The surface that the binder covered ran from one face of a helix across the neighbouring strands of a bacterial HMA domain-containing protein. It combined small hydrophobic side chains, exposed backbone and several charged residues.

The target sequence was: MVTRVYTVPDVSCQHCVRAITEELRKIAGVQAVEVDLTSKTVRVVTEDGVPEELVRRGIEAAGYSIAA

The binder was a nanobody (VHH) with the starting sequence: EVQLVESGGGVVQPGRSLRLSCAASGFSIRYRLMHWVRQAPGKGLEWIGNIDLSGSTNYNPSLKSLVTISRDDSTNTLYLQMNSLRAEDTAIYYCARSWSNLNGPLDDFDSWGKGTLVTVSS

All structures and binding effects described here were inferred by computation, and none was measured. Residues were numbered sequentially along each chain, without an antibody numbering scheme. Each mutant was made from, and compared with, the best design up to that point, called the working design.

The mutation D108W replaced a CDR3 aspartate that formed a salt bridge with Arg25 on the target helix. Introduced into this binder, it was a large setback for predicted binding. The mutant could not be placed reliably on the target, perhaps because a bulky, neutral indole could not replace the charge pair.

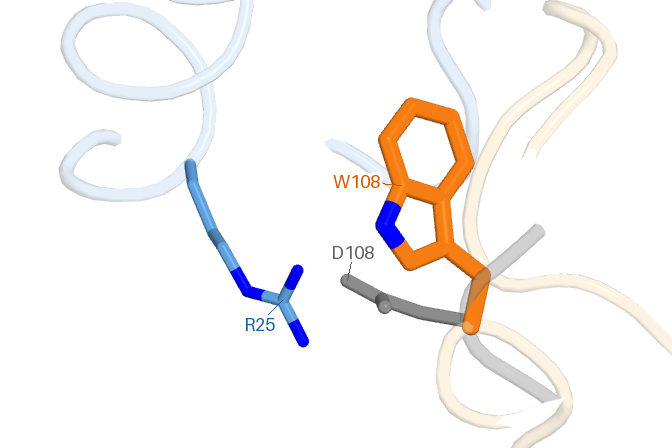
D108W is shown beside target Arg25, with the old side chain in gray, the new one in orange and the target residue in blue. These views use one predicted model apiece and draw its polar contacts as dashes; some don't hold up in repeat predictions, and the text doesn't count them.

N103H changed a CDR3 asparagine that only grazed target Gln14 and Arg18. After this mutation, the binder was predicted to hold the target far more loosely than the working design did. No dependable binding mode emerged, a result that the slight contacts of Asn103 did not explain.

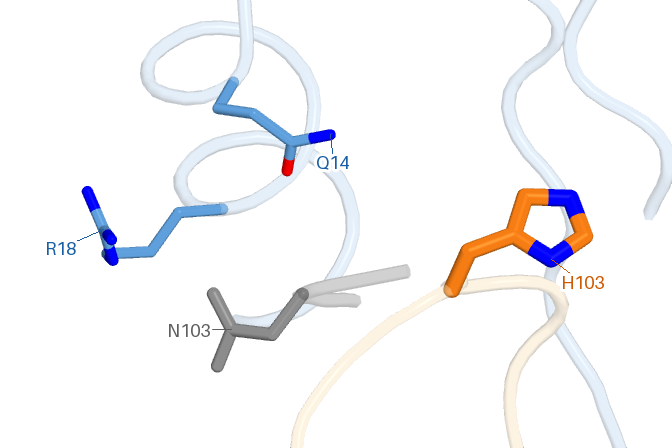
N103H is shown with target Gln14 and Arg18.

W99F altered a CDR3 tryptophan that lay against target Thr21, Arg25, Val30, Gln31 and Val33, between helix and strand, and shared a backbone hydrogen bond with Val33. The modelled grip loosened sharply, and the binder's position became uncertain. In this setting, the smaller ring may have filled the site too poorly to anchor the loop.

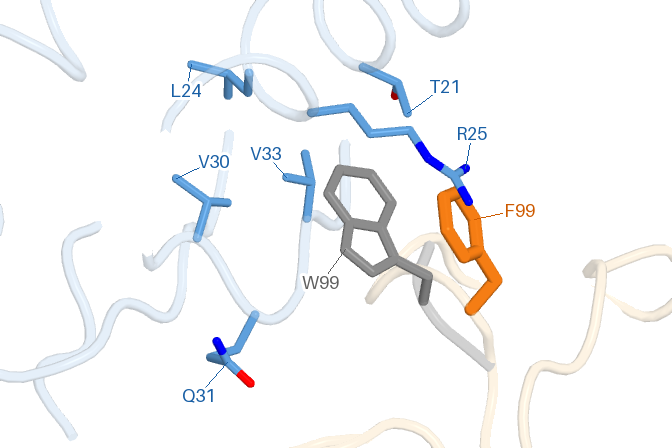
W99F is shown among target Thr21, Leu24, Arg25, Val30, Gln31 and Val33.

In CDR2, D52G removed an aspartate that rested against the similarly charged target Glu34. With this mutation in place, the binder was predicted to bind more tightly, and the mutant became the working design. Gly52 hardly reached Glu34, but binder Leu33 now met that residue, binder Ser54 met target Arg43, and binder Trp99 hydrogen-bonded to the backbone of target Val30. Relief of charge repulsion probably let the surrounding residues settle closer.

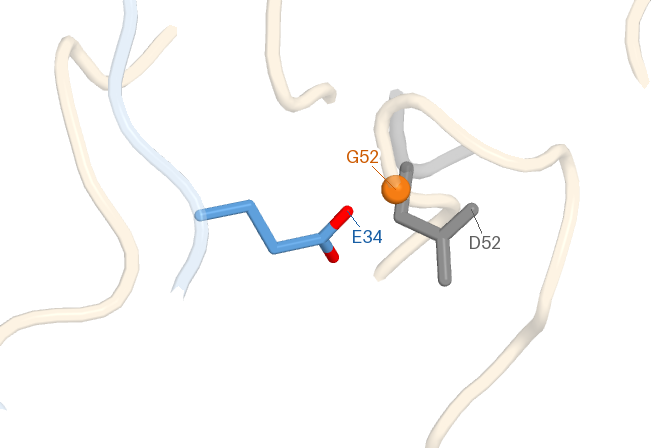
D52G is shown beside target Glu34.

Y31F removed the hydroxyl from a CDR1 tyrosine in contact with target Met1 and Val45. It left the computed hold looser than that of the working design. Phe31 kept both contacts, although the hydrogen bond from binder Trp99 to target Val30 disappeared. The local packing offered no clear reason for the loss.

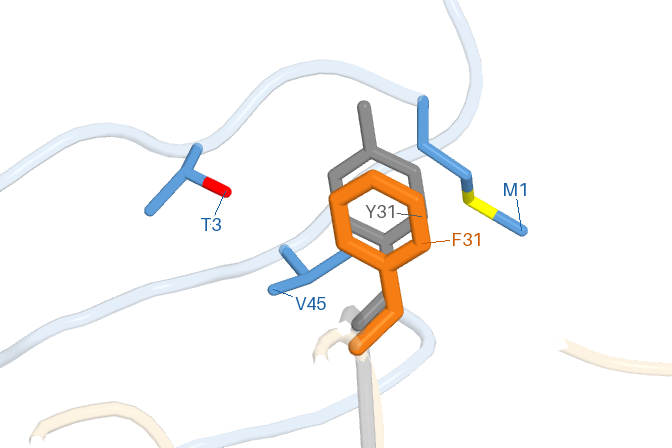
Y31F is shown with target Met1, Thr3 and Val45.

The next mutant combined L33R in CDR1 with S54T in CDR2, where the old residues touched target Glu34 and Arg43, respectively. Together, the mutations were a major setback for predicted binding. Arg33 formed a salt bridge with Glu34 and Thr54 still met Arg43, but binder Leu53 lost contact with target Ala32 and Val45, and binder Trp99 lost its hydrogen bond to Val30. The new charge pair may have come at the expense of nearby packing, though neither mutation was tested alone.

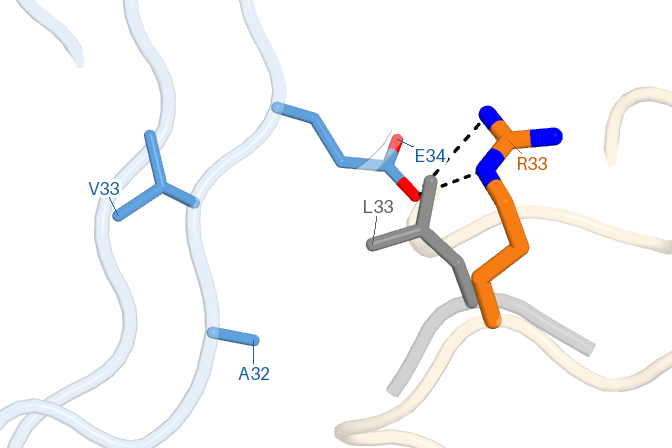
L33R is shown with target Ala32, Val33 and Glu34.

L102K replaced a CDR3 leucine that sat against Val17, Arg18 and Thr21 of the target helix. Afterwards, the binder was expected to hold on much more loosely than the working design, and no reliable complex was obtained. Lysine plausibly suited the site poorly because it brought a positive charge onto nonpolar surface beside Arg18.

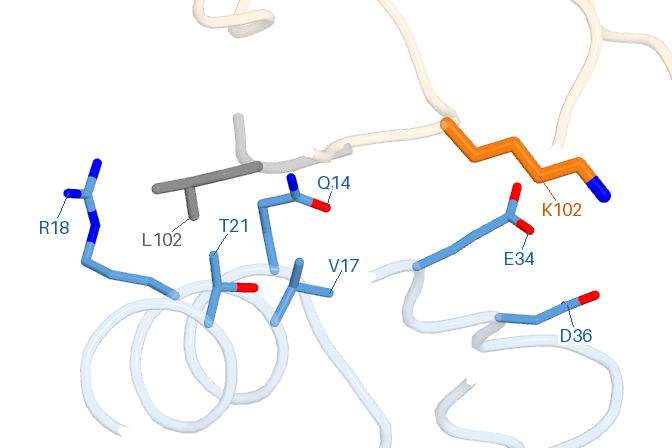
L102K is shown near target Gln14, Val17, Arg18 and Thr21.

S100G removed a CDR3 side chain that only brushed target Thr21, Arg25 and Val33. The predicted grip neither tightened nor loosened appreciably, and the working design kept its serine. Gly100 retained a marginal contact with Val33, and the result suggested that the serine side chain contributed little in this background.

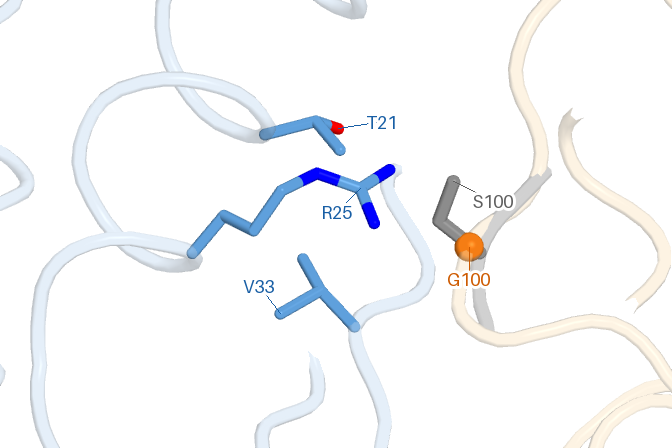
S100G is shown with target Thr21, Arg25 and Val33.

W99Y changed the tryptophan between the target's helix and strand, which by now also touched target Leu24 and hydrogen-bonded to the Val30 backbone. Once it carried tyrosine, the binder was computed to bind far more loosely, without a well-defined pose. A phenol may have been unable to reproduce the indole's fit and hydrogen-bond geometry here.

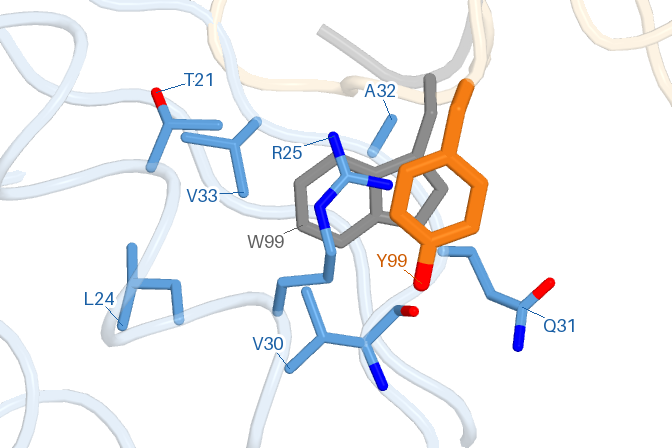
W99Y is shown among target Thr21, Leu24, Arg25, Val30 and Val33.

W99Y was then paired with D108G, altering both that tryptophan and the aspartate bridged to target Arg25. The pair left the predicted hold far looser than that of the working design. Its contacts could not be assigned reliably. Because W99Y alone had also fared badly, the separate cost of removing the aspartate remained unknown.

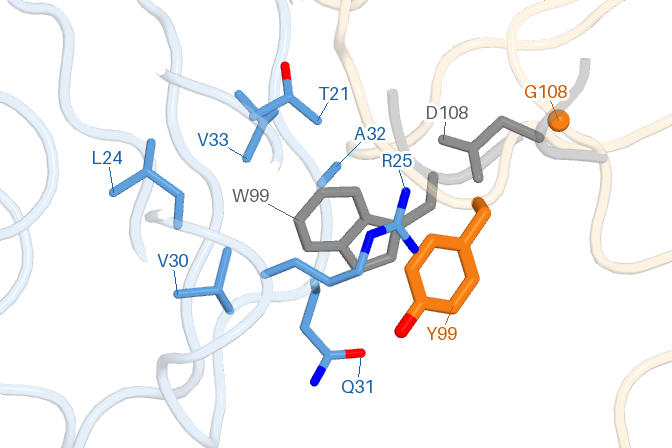
The W99Y and D108G mutant is shown with target Thr21, Leu24, Arg25, Val30 and Val33.

L53W enlarged a CDR2 leucine that lay across target Ala32, Glu34, Arg43 and Val45 and hydrogen-bonded through its backbone to Glu34. In this binder, the mutation was a severe setback for computed binding. No trustworthy pose was found, possibly because the indole was too large to sit on the strands without displacing the loop.

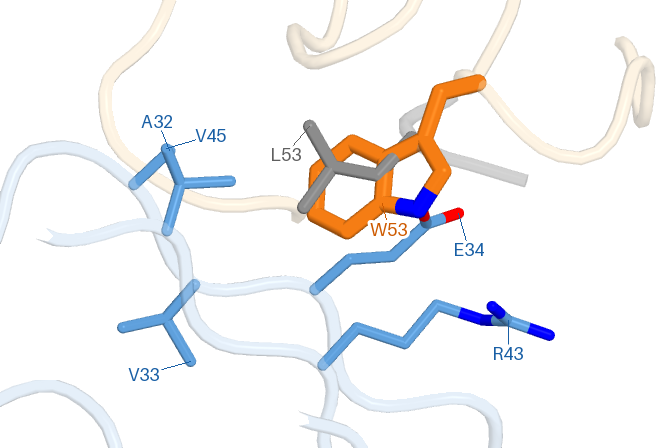
L53W is shown with target Ala32, Val33, Glu34, Arg43 and Val45.

N101H and L102I were made together in CDR3. Asn101 had touched target Glu34 and hydrogen-bonded to the Val35 backbone, while Leu102 had covered target Val17, Arg18 and Thr21. After both mutations, the binder held on far more loosely in the predictions, and its placement was unresolved. Histidine may have disrupted the hydrogen bond, or the branching of isoleucine may have fitted the helix poorly, but the two effects could not be separated.

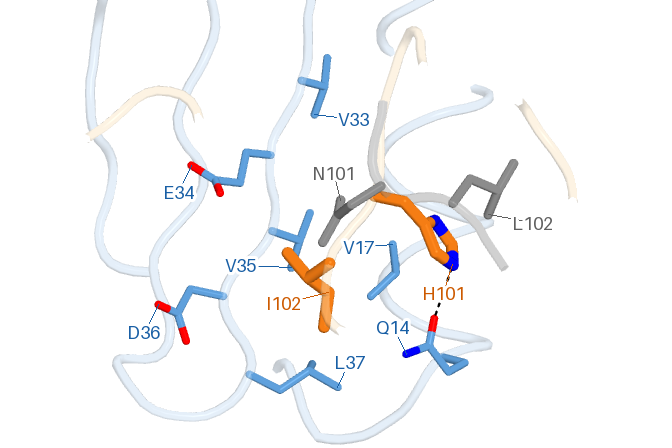
N101H and L102I are shown near target Gln14, Val17, Val33, Glu34 and Val35.

Another mutant combined R32K in CDR1 with P105D in CDR3. Arg32 had rested on target Gln31 and hydrogen-bonded to its side chain and backbone, whereas Pro105 had no persistent target contact. The modelled grip tightened, and both mutations entered the working design. Lys32 kept only the bond to the Gln31 backbone, and Asp105 made no steady contact in this mutant. The contacts therefore did not account for the gain, and neither mutation could be credited alone.

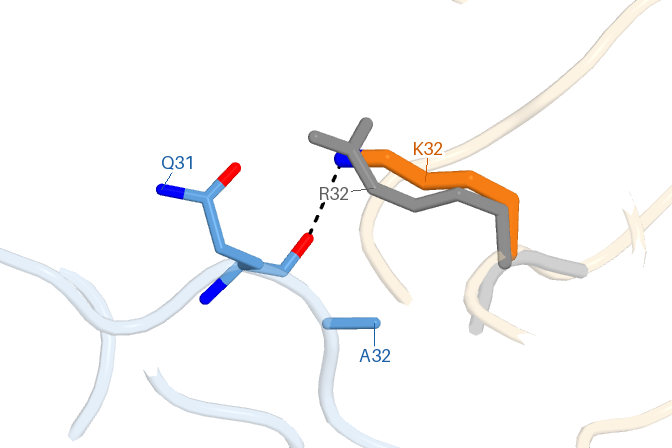
R32K is shown beside target Gln31 and Ala32.

W99F was next made in this background, where Trp99 touched target Thr21, Leu24, Arg25 and Val30 through Val33, with hydrogen bonds to the backbones of Val30 and Val33. With phenylalanine in place, the binder was predicted to bind more tightly, and the mutation was carried forward. Phe99 gave up Leu24 and the Val30 hydrogen bond but kept the other contacts. Binder Ser100 now lay against target Thr21 and Val33 and hydrogen-bonded to Thr21, so the smaller ring may have let the loop draw closer. Since the same mutation had fared far worse in the starting design, its benefit apparently depended on one or more of D52G, R32K and P105D.

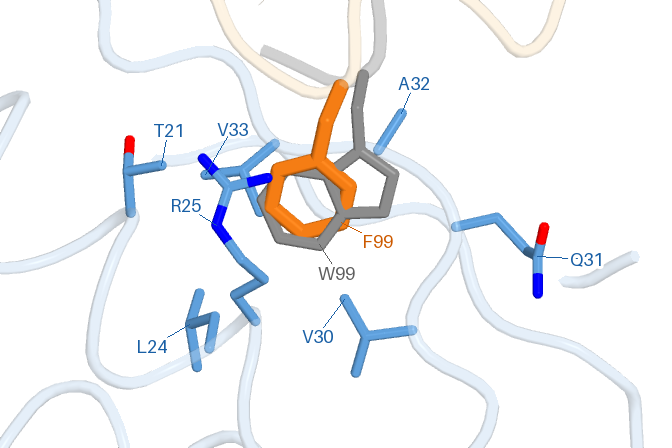
W99F is shown among target Thr21, Leu24, Arg25 and Val30 through Val33.

L53V and F99V shortened two binder side chains: the leucine spanning target Ala32 through Glu34, Arg43 and Val45, and the phenylalanine between helix and strand. They left the expected hold far looser than that of the working design. The mutant had no reliable pose, probably because two valines supplied too little hydrophobic surface.

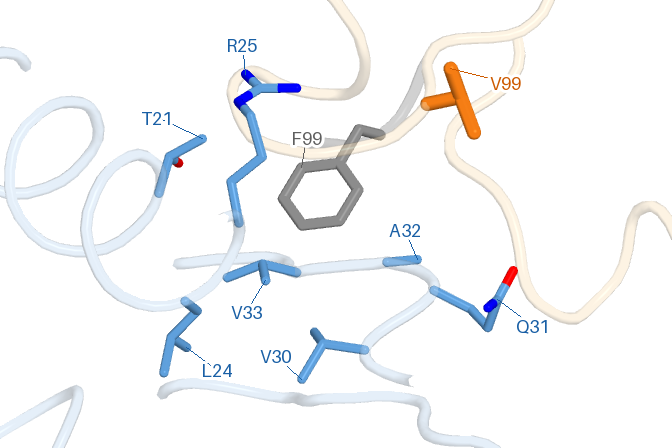
F99V is shown among target Thr21, Leu24, Arg25 and Val30 through Val33.

L53V was also combined with S54E, changing the same strand-covering leucine and a serine whose backbone hydrogen-bonded to target Glu34. Introduced together, they were a setback for predicted binding. Val53 kept its backbone bond to Glu34 and its contacts with Arg43 and Val45, but no longer packed against Ala32, Val33 or Glu34. Glu54 lost the serine's backbone bond and formed a salt bridge with target Arg43, while binder Leu102 gained contact with target Thr21. These gains seemingly did not offset the losses, although the share of each mutation was unresolved.

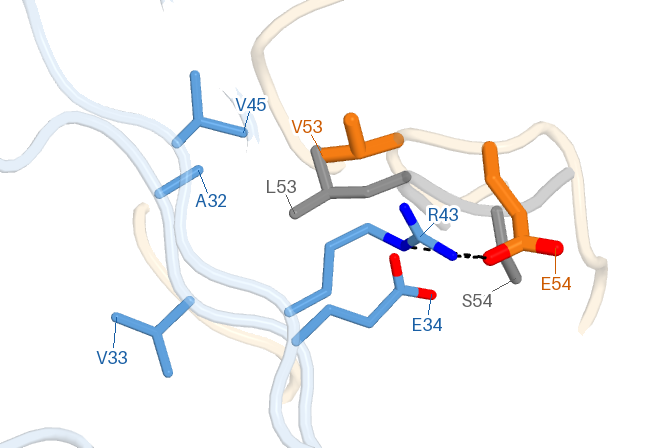
L53V and S54E are shown with target Ala32, Val33, Glu34, Arg43 and Val45.

The best design of the series carried D52G, R32K, P105D and W99F. It ranked far above the starting design in predicted binding, and its interface was modelled with confidence.

Its sequence was: EVQLVESGGGVVQPGRSLRLSCAASGFSIRYKLMHWVRQAPGKGLEWIGNIGLSGSTNYNPSLKSLVTISRDDSTNTLYLQMNSLRAEDTAIYYCARSFSNLNGDLDDFDSWGKGTLVTVSS

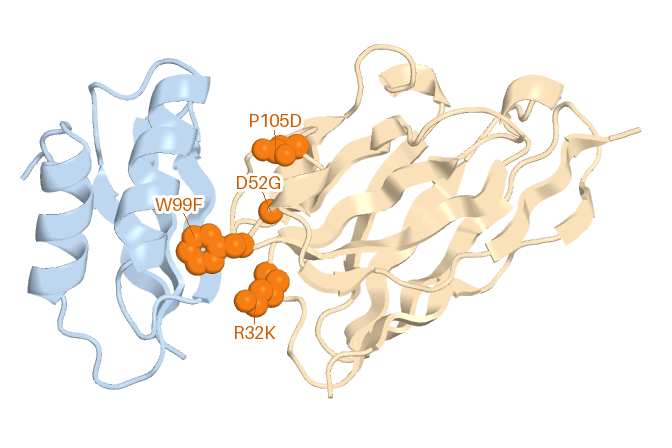
The whole final complex is shown with the target in pale blue, the binder in pale orange and the side chains that differ from the start as orange spheres.

Overall, the predictions favoured a binder with three hydrophobic anchors: an aromatic ring at position 99 between the target's helix and strand, Leu53 across the strands, and Leu102 on the helix. Phenylalanine surpassed tryptophan at position 99 only in the later background. Hydrogen bonds from binder Lys32, Asn101 and the Phe99 backbone engaged the target backbone at Gln31, Val35 and Val33, respectively, and tyrosine was preferred to phenylalanine at binder position 31. Acidic binder residues complemented the helix arginines, with Asp108 bridging to Arg25 and, in the final model, Asp105 to Arg18. Beside target Glu34, by contrast, glycine at position 52 was preferred to an acid.

The predictions argued against tryptophan at binder position 53 or 108, lysine at 102, histidine at 103 and, in the background tested, tyrosine at 99. They also disfavoured the double mutants that gained a salt bridge to the target's strands while giving up packing at position 53.